# Designing an antibody against a Streptomyces MmyB-like protein

How can an antibody cover exposed aromatic and aliphatic side chains while satisfying the histidines, arginines and glutamates around them? That is the problem posed by this site on a Streptomyces protein containing an MmyB-like transcription regulator ligand-binding domain. All structures and binding outcomes here are computed from modelled interfaces, not measured.

Target: MAHQIAGRSPRQVLDELLALEISGWPGRWSAMPEGEEDLKQWYGGLGWEPLWHHNHRQYVRTAPGGLFHFVRHGRTRQPITSISSTIWALRGETLDENPRLRDLALERSQAYAEAVTAELGAPSWQGALNSGDFPVVPRNASRGGAERPRRLALWHLDGPGSPSIELTVLLGMGSEEQPRLASTRIELHAHHAGDHR

Starting antibody Fv: VH: QVQLQQSGAELVRPGASVTLSCKASGYSLSKFFIHWVKQTPVHGLEWIGTIAPFLYDTAYNQKFKGKAILTAGKSSSTAYMELRSLTSEDSAVYYCTGMNGDSSYWGQGTLVTVSA VL: DVVMTQTPLSLPVSLGDQASISCRSSQSLDYEDYDAELHWYLQKPGQSPNLLIYKESKRASGVPDRFSGSGSGTDFTLKISRVEAEDLGVYFCSQSSEYTLTFGGGTKLEIK

Co-folded model of the target and the binder:
């Protein structure tokens, strides 16, 4: 049986993301260092605690205790312009249940898009939230081997320097040629205002 | 610097269960992905499963599902692995381990011997 | 699951020799511009494995520059330019992904 991992409501995550006031951070998140001591200094005394690095994600616990992560890049050393939190995750136990788990992910994506809309108003952009357009398992792995998150909705908040809020899904089911047990995530992201996404 | 300290060697009978522990010093295990690994001469290093207490997540190698149960306390510096329904094939050295960026941490290993 | 196949299983050497160990994955480990989570360990007798190379080619702290890692996709190599007595032991490659961690079968580097 599939194992669901959910902890915080969309409201709680949104409140935490907005409280971070990321518009004031643009120079702080340039090239993120790899070592734990350098990470503590990179946070500039915010009292944040670095957690483990896993699958290109640097997890962090913020001073209020919220769990967030940054996506790291290796070779290109791109600056960090966003911070993210997983609001719902699903891990499958058999390959045969992947179609059913995709349908469950669609249902949850619809529910979370509605919950965020209740807090922020209508999204500036909303995409694949119906069965025909929702992410499918690709026939083969892309070059580079990994599935990518799909944007479900985007909210541009009003006011100078206000962040953008993005809802995404990653099915994490591999490809038809190389299927995997589902590792599905629905995430909320806050993007720095200078990011023209 | 993280140091992982594992519980001592176990001599157990077939059919019994045993619980191994892995304690971090200088760092809370609630901040880690902790892997458990079995080592035998025949199979080398085999991944058993991973626990990530800060994500409330546990994953198992399908081969060890039902054999191993991974737990950790939310405020504890200790991770646990229970091995159930022991047979002679479970005799091995068991490690807890983790990797964080450029750093890798391994416990000293726990020898489990299953003997009639 | 990703399967890691390591060759050779045994590598007898004389001190000062070059050594080369191969590790092959059943799936590509390439991931855009990210380094693959492909790592190399040395396990000396009676010890836990110790990290030598992380993310394909990066040397861990304190590891001499005679150790080098290379490769991409499915094929990875660890090289030791001049074997010293402290280098003897069993070498393992490993890869990690979100929900799997797998190891090669090991290569015993030993004196002829």
């Amino acid at each position: 049986m599939a194992h669901q991992i959910a902890g915080r409501s969309p409201r709680q995550v949104l409140d935490e993301l907005l409280a971070l006031e990321i518009s004031g951070w643009p120079g702080r998140w340039s090239a993120m260092p790899e070592g734990e001591e350098d990470l503590k200094q990179w946070y500039g005394g915010l009292g944040w605690e670095p957690l483990w690095h896993h699958n290109h994600r640097q997890y962090v616990r913020t001073a209020p205790g919220g769990l967030f992560h940054f996506v790291r890049h290796g070779r290109t050393r791109q600056p960090i312009t966003s911070i993210s939190s997983t609001i719902w995750a699903l891990r499958g136990e058999t390959l045969d249940e992947n179609p059913r788990l995709r349908d469950l992910a669609l249902e949850r994506s619809q529910a979370y898009a509605e919950a965020v809309t209740a807090e922020l108003g209508a999204p500036s952009w909303q995409g694949a939230l119906n069965s025909g357009d929702f992410p499918v398992v690709p026939r083969n792995a892309s070059r580079g081997g990994a599935e990518r998150p799909r944007r479900l909705a985007l909210w541009h908040l009003d006011g100078p320097g206000s962040p953008s809020i993005e809802l995404t899904v990653l099915l994490g089911m591999g490809s038809e040629e190389q299927p995997r047990l589902a590792s599905t995530r629905i995430e909320l992201h806050a993007h720095h205002a200078g990011d023209h996404r | 610097q993280v140091q992982l300290q594992q519980s001592g060697a176990e001599l157990v009978r077939p059919g019994a269960s045993v619980t191994l522990s892995c304690k971090a010093s200088g760092y809370s295990l609630s901040k880690f992905f902790i892997h458990w690994v079995k080592q035998t001469p025949v199979h080398g290093l085999e991944w058993i499963g991973t626990i990530a207490p800060f994500l409330y997540d546990t994953a198992y190698n399908q081969k060890f599902k039902g054999k191993a149960i991974l737990t950790a306390g939310k405020s504890s510096s200790t991770a646990y692995m229970e091995l159930r329904s022991l047979t002679s094939e479970d005799s091995a050295v068991y490690y807890c381990t983790g990797m964080n960026g450029d750093s890798s941490y391994w416990g000293q290993g726990t020898l489990v011997t299953v003997s009639a | 699951d990703v399967v890691m196949t390591q060759t050779p299983l045994s590598l007898p050497v004389s001190l000062g020799d070059q050594a080369s160990i191969s590790c092959r994955s059943s799936q590509s480990l390439d991931y855009e511009d990210y380094d693959a989570e492909l790592h190399w360990y040395l396990q000396k007798p009676g010890q836990s494995p110790n990290l030598l190379i992380y993310k394909e080619s990066k040397r861990a702290s304190g590891v001499p520059d005679r150790f080098s890692g290379s490769g991409s996709g499915t094929d990875f190599t660890l090289k030791i330019s001049r074997v010293e007595a402290e280098d003897l032991g069993v070498y393992f490659c490993s890869q990690s992904s979100e929900y799997t961690l797998t190891f090669g079968g090991g290569t015993k580097l030993e004196i002829k």

Numbering is sequential along each chain. Antibody residues are marked heavy-chain or light-chain, and all others belong to the target. Each variant is made from, and compared with, the working design, meaning the best so far.

## 1. Heavy-chain L55I and light-chain Y31D/D35Y

If built, would this variant beat the starting antibody at binding?

Prediction: Most likely, yes, and it becomes the working design. In CDR-H2, heavy-chain Ile55 keeps leucine's contact with Tyr59 and adds Leu67. In CDR-L1, light-chain Asp31 trades contacts with His56 and Ala146 for a backbone hydrogen bond to Arg75 and a salt bridge to Arg148, which light-chain Glu32 loses. Light-chain Tyr35 gives up a salt bridge to Arg75 but lies against Gly74 and Arg75 and forms a backbone hydrogen bond with His56. No single mutation can be credited.

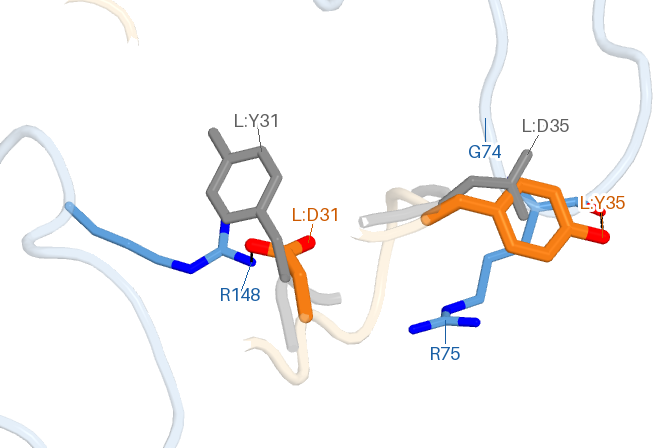
Light-chain Y31D/D35Y beside Gly74, Arg75 and Arg148, with old side chains gray, new ones orange and target residues blue. These views use one predicted model apiece and draw its polar contacts as dashes; the text goes by what most predictions agree on, which may be fewer bonds.

## 2. Heavy-chain F33L/G101R and light-chain Y99R

Is this change favourable for binding?

Prediction: No, strongly unfavourable. The variant cannot be placed reliably on the target. Previously, heavy-chain Phe33 met Trp52, His54 and Tyr59, heavy-chain Gly101 bonded backbone to backbone with His53, and light-chain Tyr99 met Arg91 and Ser183. New arginines may be crowded or repelled here.

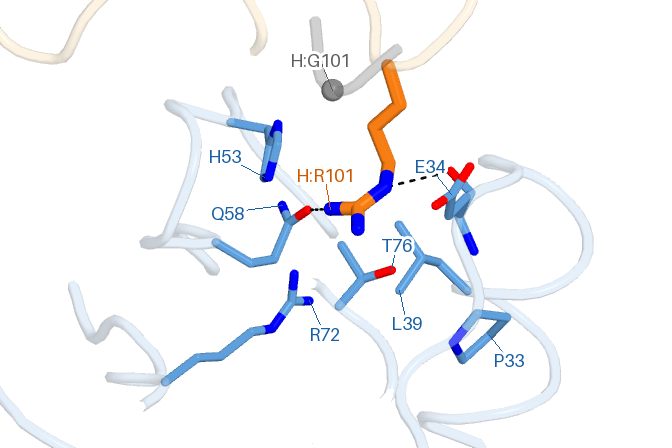
Heavy-chain G101R near Glu34, His53 and Arg72.

## 3. Heavy-chain F33G

How does this mutation affect the favourability of binding?

Prediction: It goes up, and the mutation is kept. Removing this CDR-H1 ring sacrifices contacts with His54 and Tyr59, and glycine only grazes Trp52. However, heavy-chain Thr50 and Ala52 now reach Trp52, and heavy-chain Phe32 gains Leu51. The vacated space plausibly lets the target's tryptophan settle between the loops.

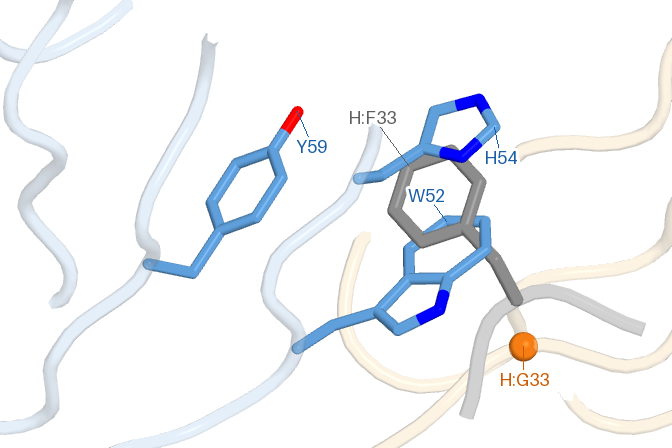
Heavy-chain F33G with Trp52, His54 and Tyr59.

## 4. Heavy-chain N100T and light-chain K55H

Is binding lower or higher after these mutations?

Prediction: Lower. In CDR-H3, heavy-chain Asn100 rested against Trp52 and hydrogen-bonded to the His53 backbone, whereas threonine makes no lasting contact. In CDR-L2, light-chain Lys55 paired with Glu34, but the largely uncharged histidine only brushes His53. Light-chain Lys58 also loses Glu34. Either mutation could be responsible.

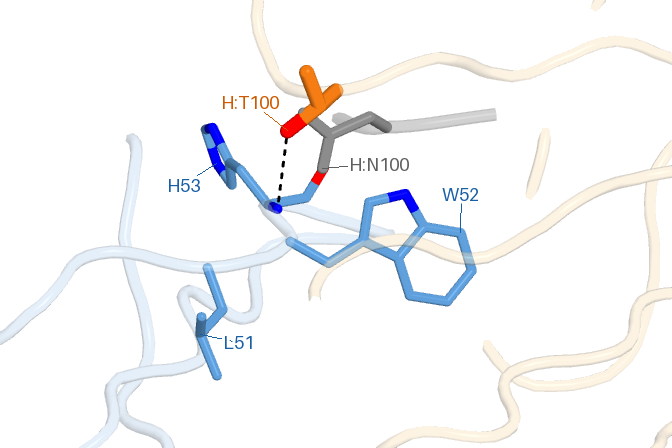
Heavy-chain N100T with Leu51, Trp52 and His53.

## 5. Heavy-chain I55F/D57T

Does this variant at least match the working design?

Prediction: No, it falls far short, with no dependable binding arrangement. Heavy-chain Ile55 had touched Tyr59, while heavy-chain Asp57 met Ile5 and paired with Arg91. Threonine cannot supply that charge, and phenylalanine may be too bulky.

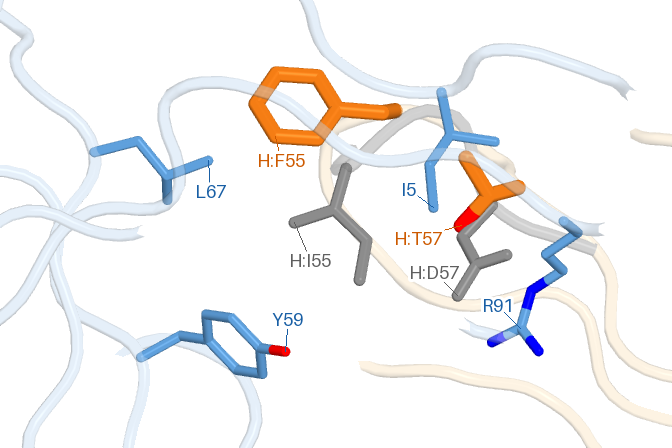
Heavy-chain I55F/D57T overlaid on the earlier pose, with Ile5, Tyr59, Leu67 and Arg91.

## 6. Heavy-chain G101T and light-chain D33E/E98D

Would this variant outdo the working design?

Prediction: Probably not; it would fall short. Heavy-chain Thr101 still hydrogen-bonds to His53, though no longer backbone to backbone. Lengthening light-chain Asp33 loses its salt bridge to Arg148, and shortening light-chain Glu98 in CDR-L3 loses those to Arg57 and Arg185. Both acids keep their charge, suggesting that reach matters too.

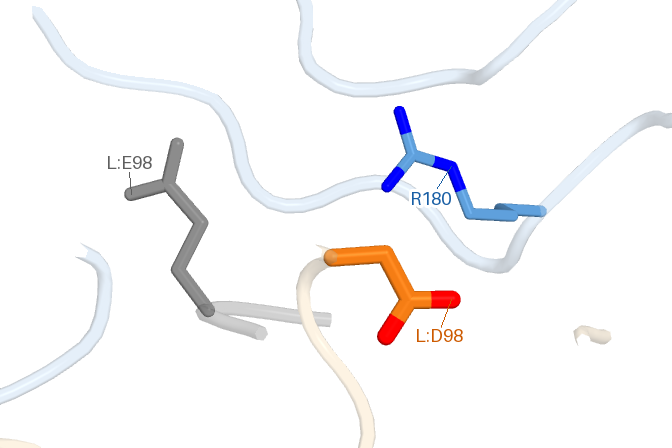
Light-chain E98D with Arg180.

## 7. Heavy-chain I55R and light-chain S97A

Would you call these mutations favourable?

Prediction: No, highly unfavourable. The modelled complex is too uncertain to read contacts from. Arginine puts a long, charged side chain where heavy-chain Ile55 met Tyr59, a likely mismatch. Light-chain Ser97 had a backbone hydrogen bond with Asn55, and alanine's share of the loss is unclear.

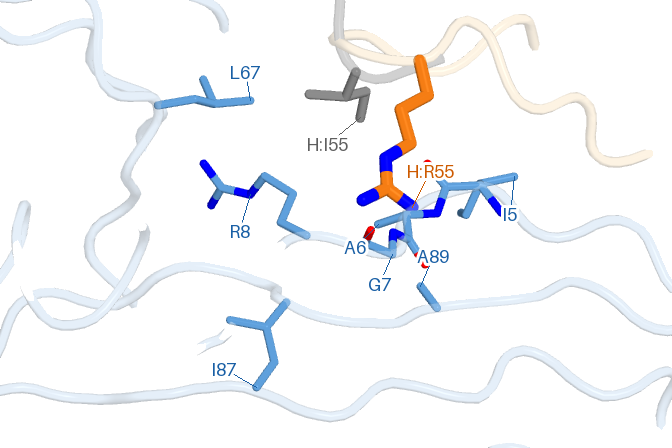
Heavy-chain I55R overlaid on the earlier pose, near Ile5, Arg8 and Leu67.

## 8. Heavy-chain F32L/N100L/G101I

What happens to the favourability of binding?

Prediction: It goes down. Heavy-chain Phe32 covered Leu51 and Trp52, but leucine only skims Trp52. Heavy-chain Leu100 and Ile101 lose their predecessors' hydrogen bonds to His53 and meet Glu36 instead, the isoleucine also touching Leu39. Nonpolar groups probably make poor partners for that acid.

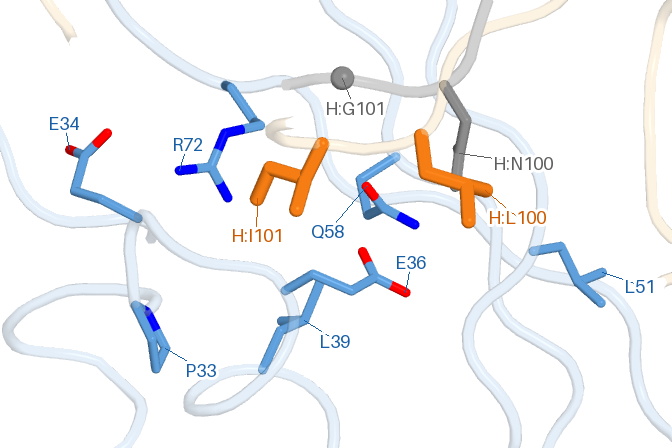
Heavy-chain N100L/G101I near Glu34, Glu36 and Leu39.

## 9. Heavy-chain K31R/G33R

Do these mutations lower or raise binding?

Prediction: They lower it sharply. Heavy-chain Arg31 keeps Leu51 and pairs with Glu36, but loses lysine's salt bridge to Glu49 and backbone bond to Trp52. Heavy-chain Arg33, like glycine, hardly contacts Trp52. The antibody shifts, and heavy-chain Phe32 and Thr50 leave Trp52, perhaps because arginine refills the space beside it.

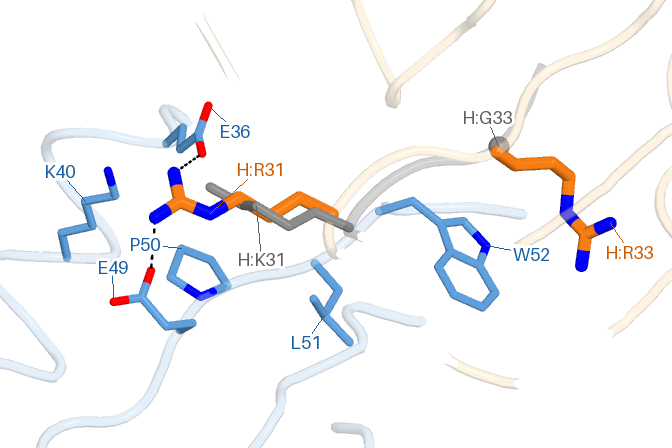
Heavy-chain K31R/G33R near Glu36, Glu49, Leu51 and Trp52.

## 10. Heavy-chain K31G/F54T and light-chain Y35H

I need something at least as good as the working design. Does this qualify?

Prediction: No, it misses by a wide margin. Heavy-chain Gly31 retains only the backbone bond to Trp52, losing Glu49 and Leu51. Heavy-chain Phe54 spanned Leu51, Trp52, Tyr59 and Leu67, while threonine reaches only Leu51. Light-chain His35 trades tyrosine's packing against His56 and His73 for Gly74, Arg75 and a backbone bond with His56. Lost hydrophobic cover is a plausible contributor.

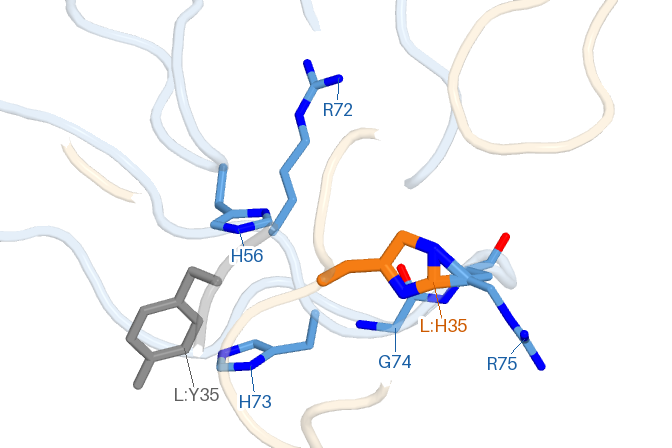
Light-chain Y35H with His56, His73, Gly74 and Arg75.

## 11. Heavy-chain S30T/T58I and light-chain S97T

Once built, would this variant bind better than the working design?

Prediction: Probably not; it would bind less well. Heavy-chain Thr30 stays at the fringe of Arg61, and heavy-chain Ile58 firms up a faint contact with Arg91. Light-chain Thr97 loses serine's backbone hydrogen bond with Asn55, possibly because branching disturbs the loop.

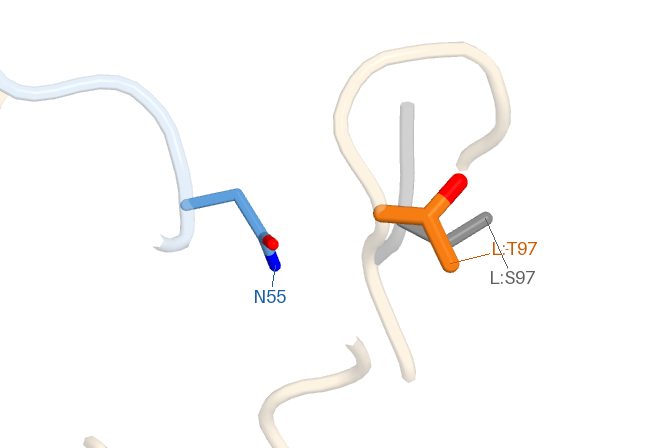
Light-chain S97T with Asn55.

## 12. Heavy-chain M99I and light-chain Y34W

Is this pair a favourable change?

Prediction: Yes, and both mutations are carried forward. Heavy-chain Ile99 preserves methionine's backbone hydrogen bond with Trp52. Light-chain Tyr34 had no persistent contact in the working design, but tryptophan nestles against His56, Val71, His73 and Arg148 and forms a backbone bond with Arg75. The broader ring may outweigh light-chain Asp33's lost salt bridge to Arg148, although neither mutation is tried alone.

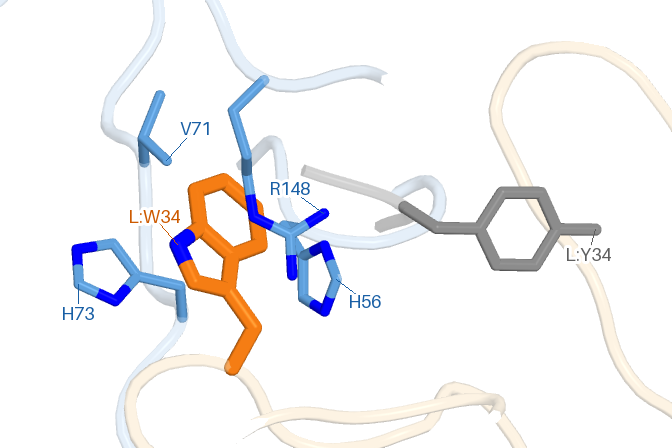
Light-chain Y34W with His56, Val71, His73 and Arg148.

## 13. Light-chain E37Y

How does the favourability of binding respond?

Prediction: It falls. Light-chain Glu37 lay against Asn55 and His56 and hydrogen-bonded to the His56 backbone. Tyrosine keeps Asn55 but turns to Gly74. Nearby residues gain hydrogen bonds while light-chain Asp30 loses packing against Arg75, so the contacts do not clearly explain the decline.

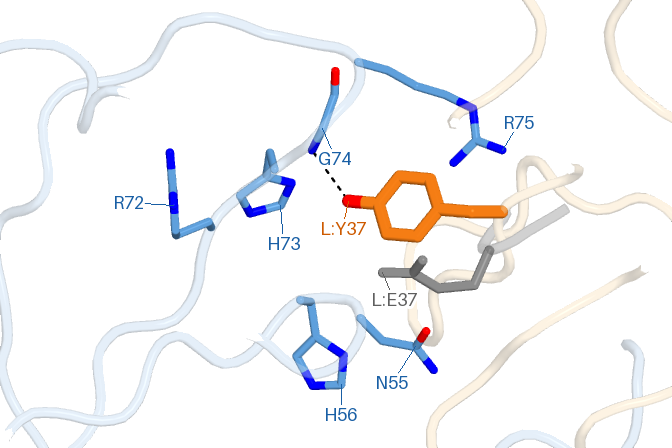
Light-chain E37Y with Asn55, His56 and Gly74.

## 14. Heavy-chain F32I

Is binding higher or lower with isoleucine here?

Prediction: Lower. Isoleucine keeps Trp52 but loses Leu51. Since this is the only mutation, it suggests that hydrophobicity alone is insufficient, and that phenylalanine's flat ring is needed to span both residues.

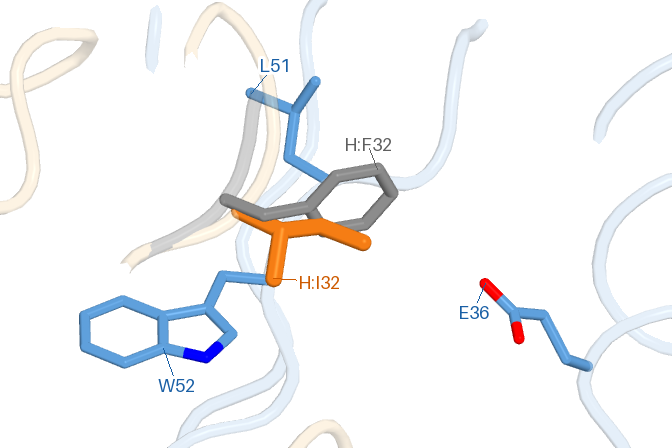
Heavy-chain F32I with Glu36, Leu51 and Trp52.

## 15. Heavy-chain F32R and light-chain Y35R

Does this variant meet the bar set by the working design?

Prediction: No, it falls short. Heavy-chain Arg32 keeps Trp52 and gains a salt bridge to Glu36, but also loses Leu51. Light-chain Arg35 holds His56 while giving up tyrosine's contacts with His73 and Arg75. A positive charge probably suits this basic loop poorly.

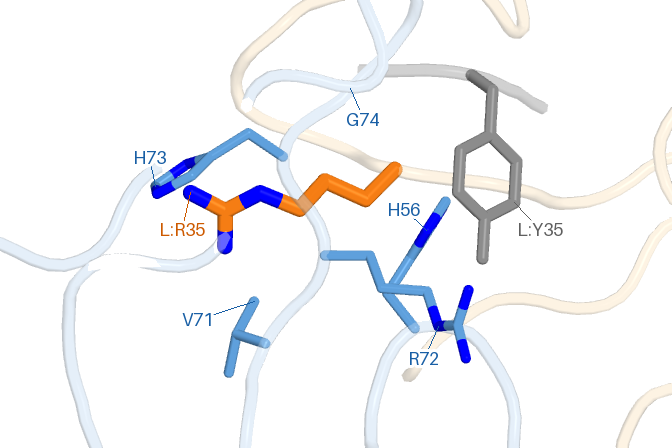
Light-chain Y35R with His56, Arg72 and His73.

## 16. Light-chain E98Q

Would this variant beat the working design at binding?

Prediction: Probably not; it would be weaker. Glutamine has glutamate's length without its charge. It loses the salt bridges to Arg57 and Arg185 and only glances off Asn55 and Ser183. Light-chain Ser96 and Ser97 also lose their bonds with Asn55, suggesting that the acid anchors the loop.

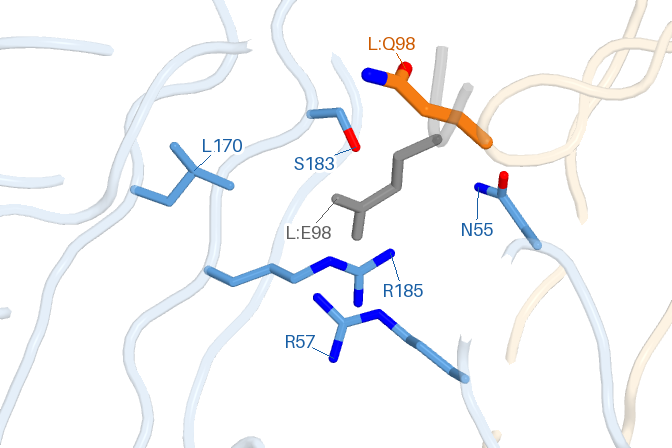
Light-chain E98Q with Asn55, Arg57, Ser183 and Arg185.

## What does this target want from a binder?

The best design overall is variant 12, predicted to bind far better than the start, with a confidently modelled interface. It carries heavy-chain F33G/L55I/M99I and light-chain Y31D/Y34W/D35Y.

Final sequence: VH: QVQLQQSGAELVRPGASVTLSCKASGYSLSKFGIHWVKQTPVHGLEWIGTIAPFIYDTAYNQKFKGKAILTAGKSSSTAYMELRSLTSEDSAVYYCTGINGDSSYWGQGTLVTVSA VL: DVVMTQTPLSLPVSLGDQASISCRSSQSLDDEDWYAELHWYLQKPGQSPNLLIYKESKRASGVPDRFSGSGSGTDFTLKISRVEAEDLGVYFCSQSSEYTLTFGGGTKLEIK

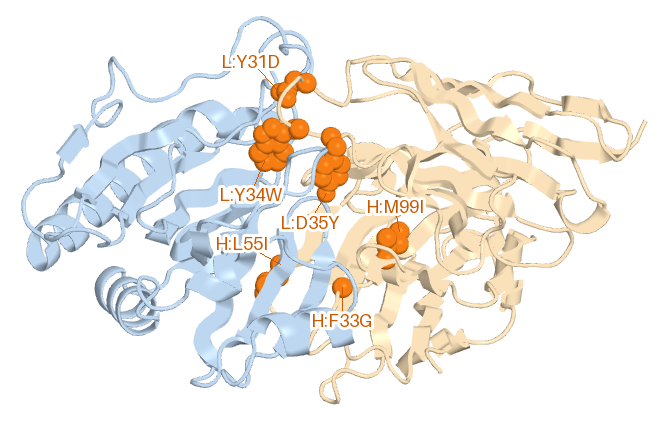
The final complex, with the target pale blue, the antibody pale orange and mutated side chains as orange spheres.

Around Leu51, Trp52 and Tyr59, the predictions favour aromatic heavy-chain Phe32 and Phe54, aliphatic heavy-chain Ile55, and the space left by heavy-chain Gly33. Heavy-chain Asn100 and Gly101 supply hydrogen bonds to the His53 backbone. Around His56 and His73, the predictions favour the broad rings of light-chain Trp34 and Tyr35, with light-chain Glu37 alongside.

They also favour matched charges: light-chain Glu98 for Arg57 and Arg185, light-chain Asp31 for Arg148, heavy-chain Asp57 for Arg91, heavy-chain Lys31 for Glu49 and light-chain Lys55 for Glu34.

Single mutations give the clearest support, for heavy-chain Phe32 and Gly33 and light-chain Glu37 and Glu98; the other preferences are inferred from combinations. The predictions argue against shortening or neutralising the arginine-binding acids, crowding Trp52, and adding arginines, which fare worse in every variant that introduces them.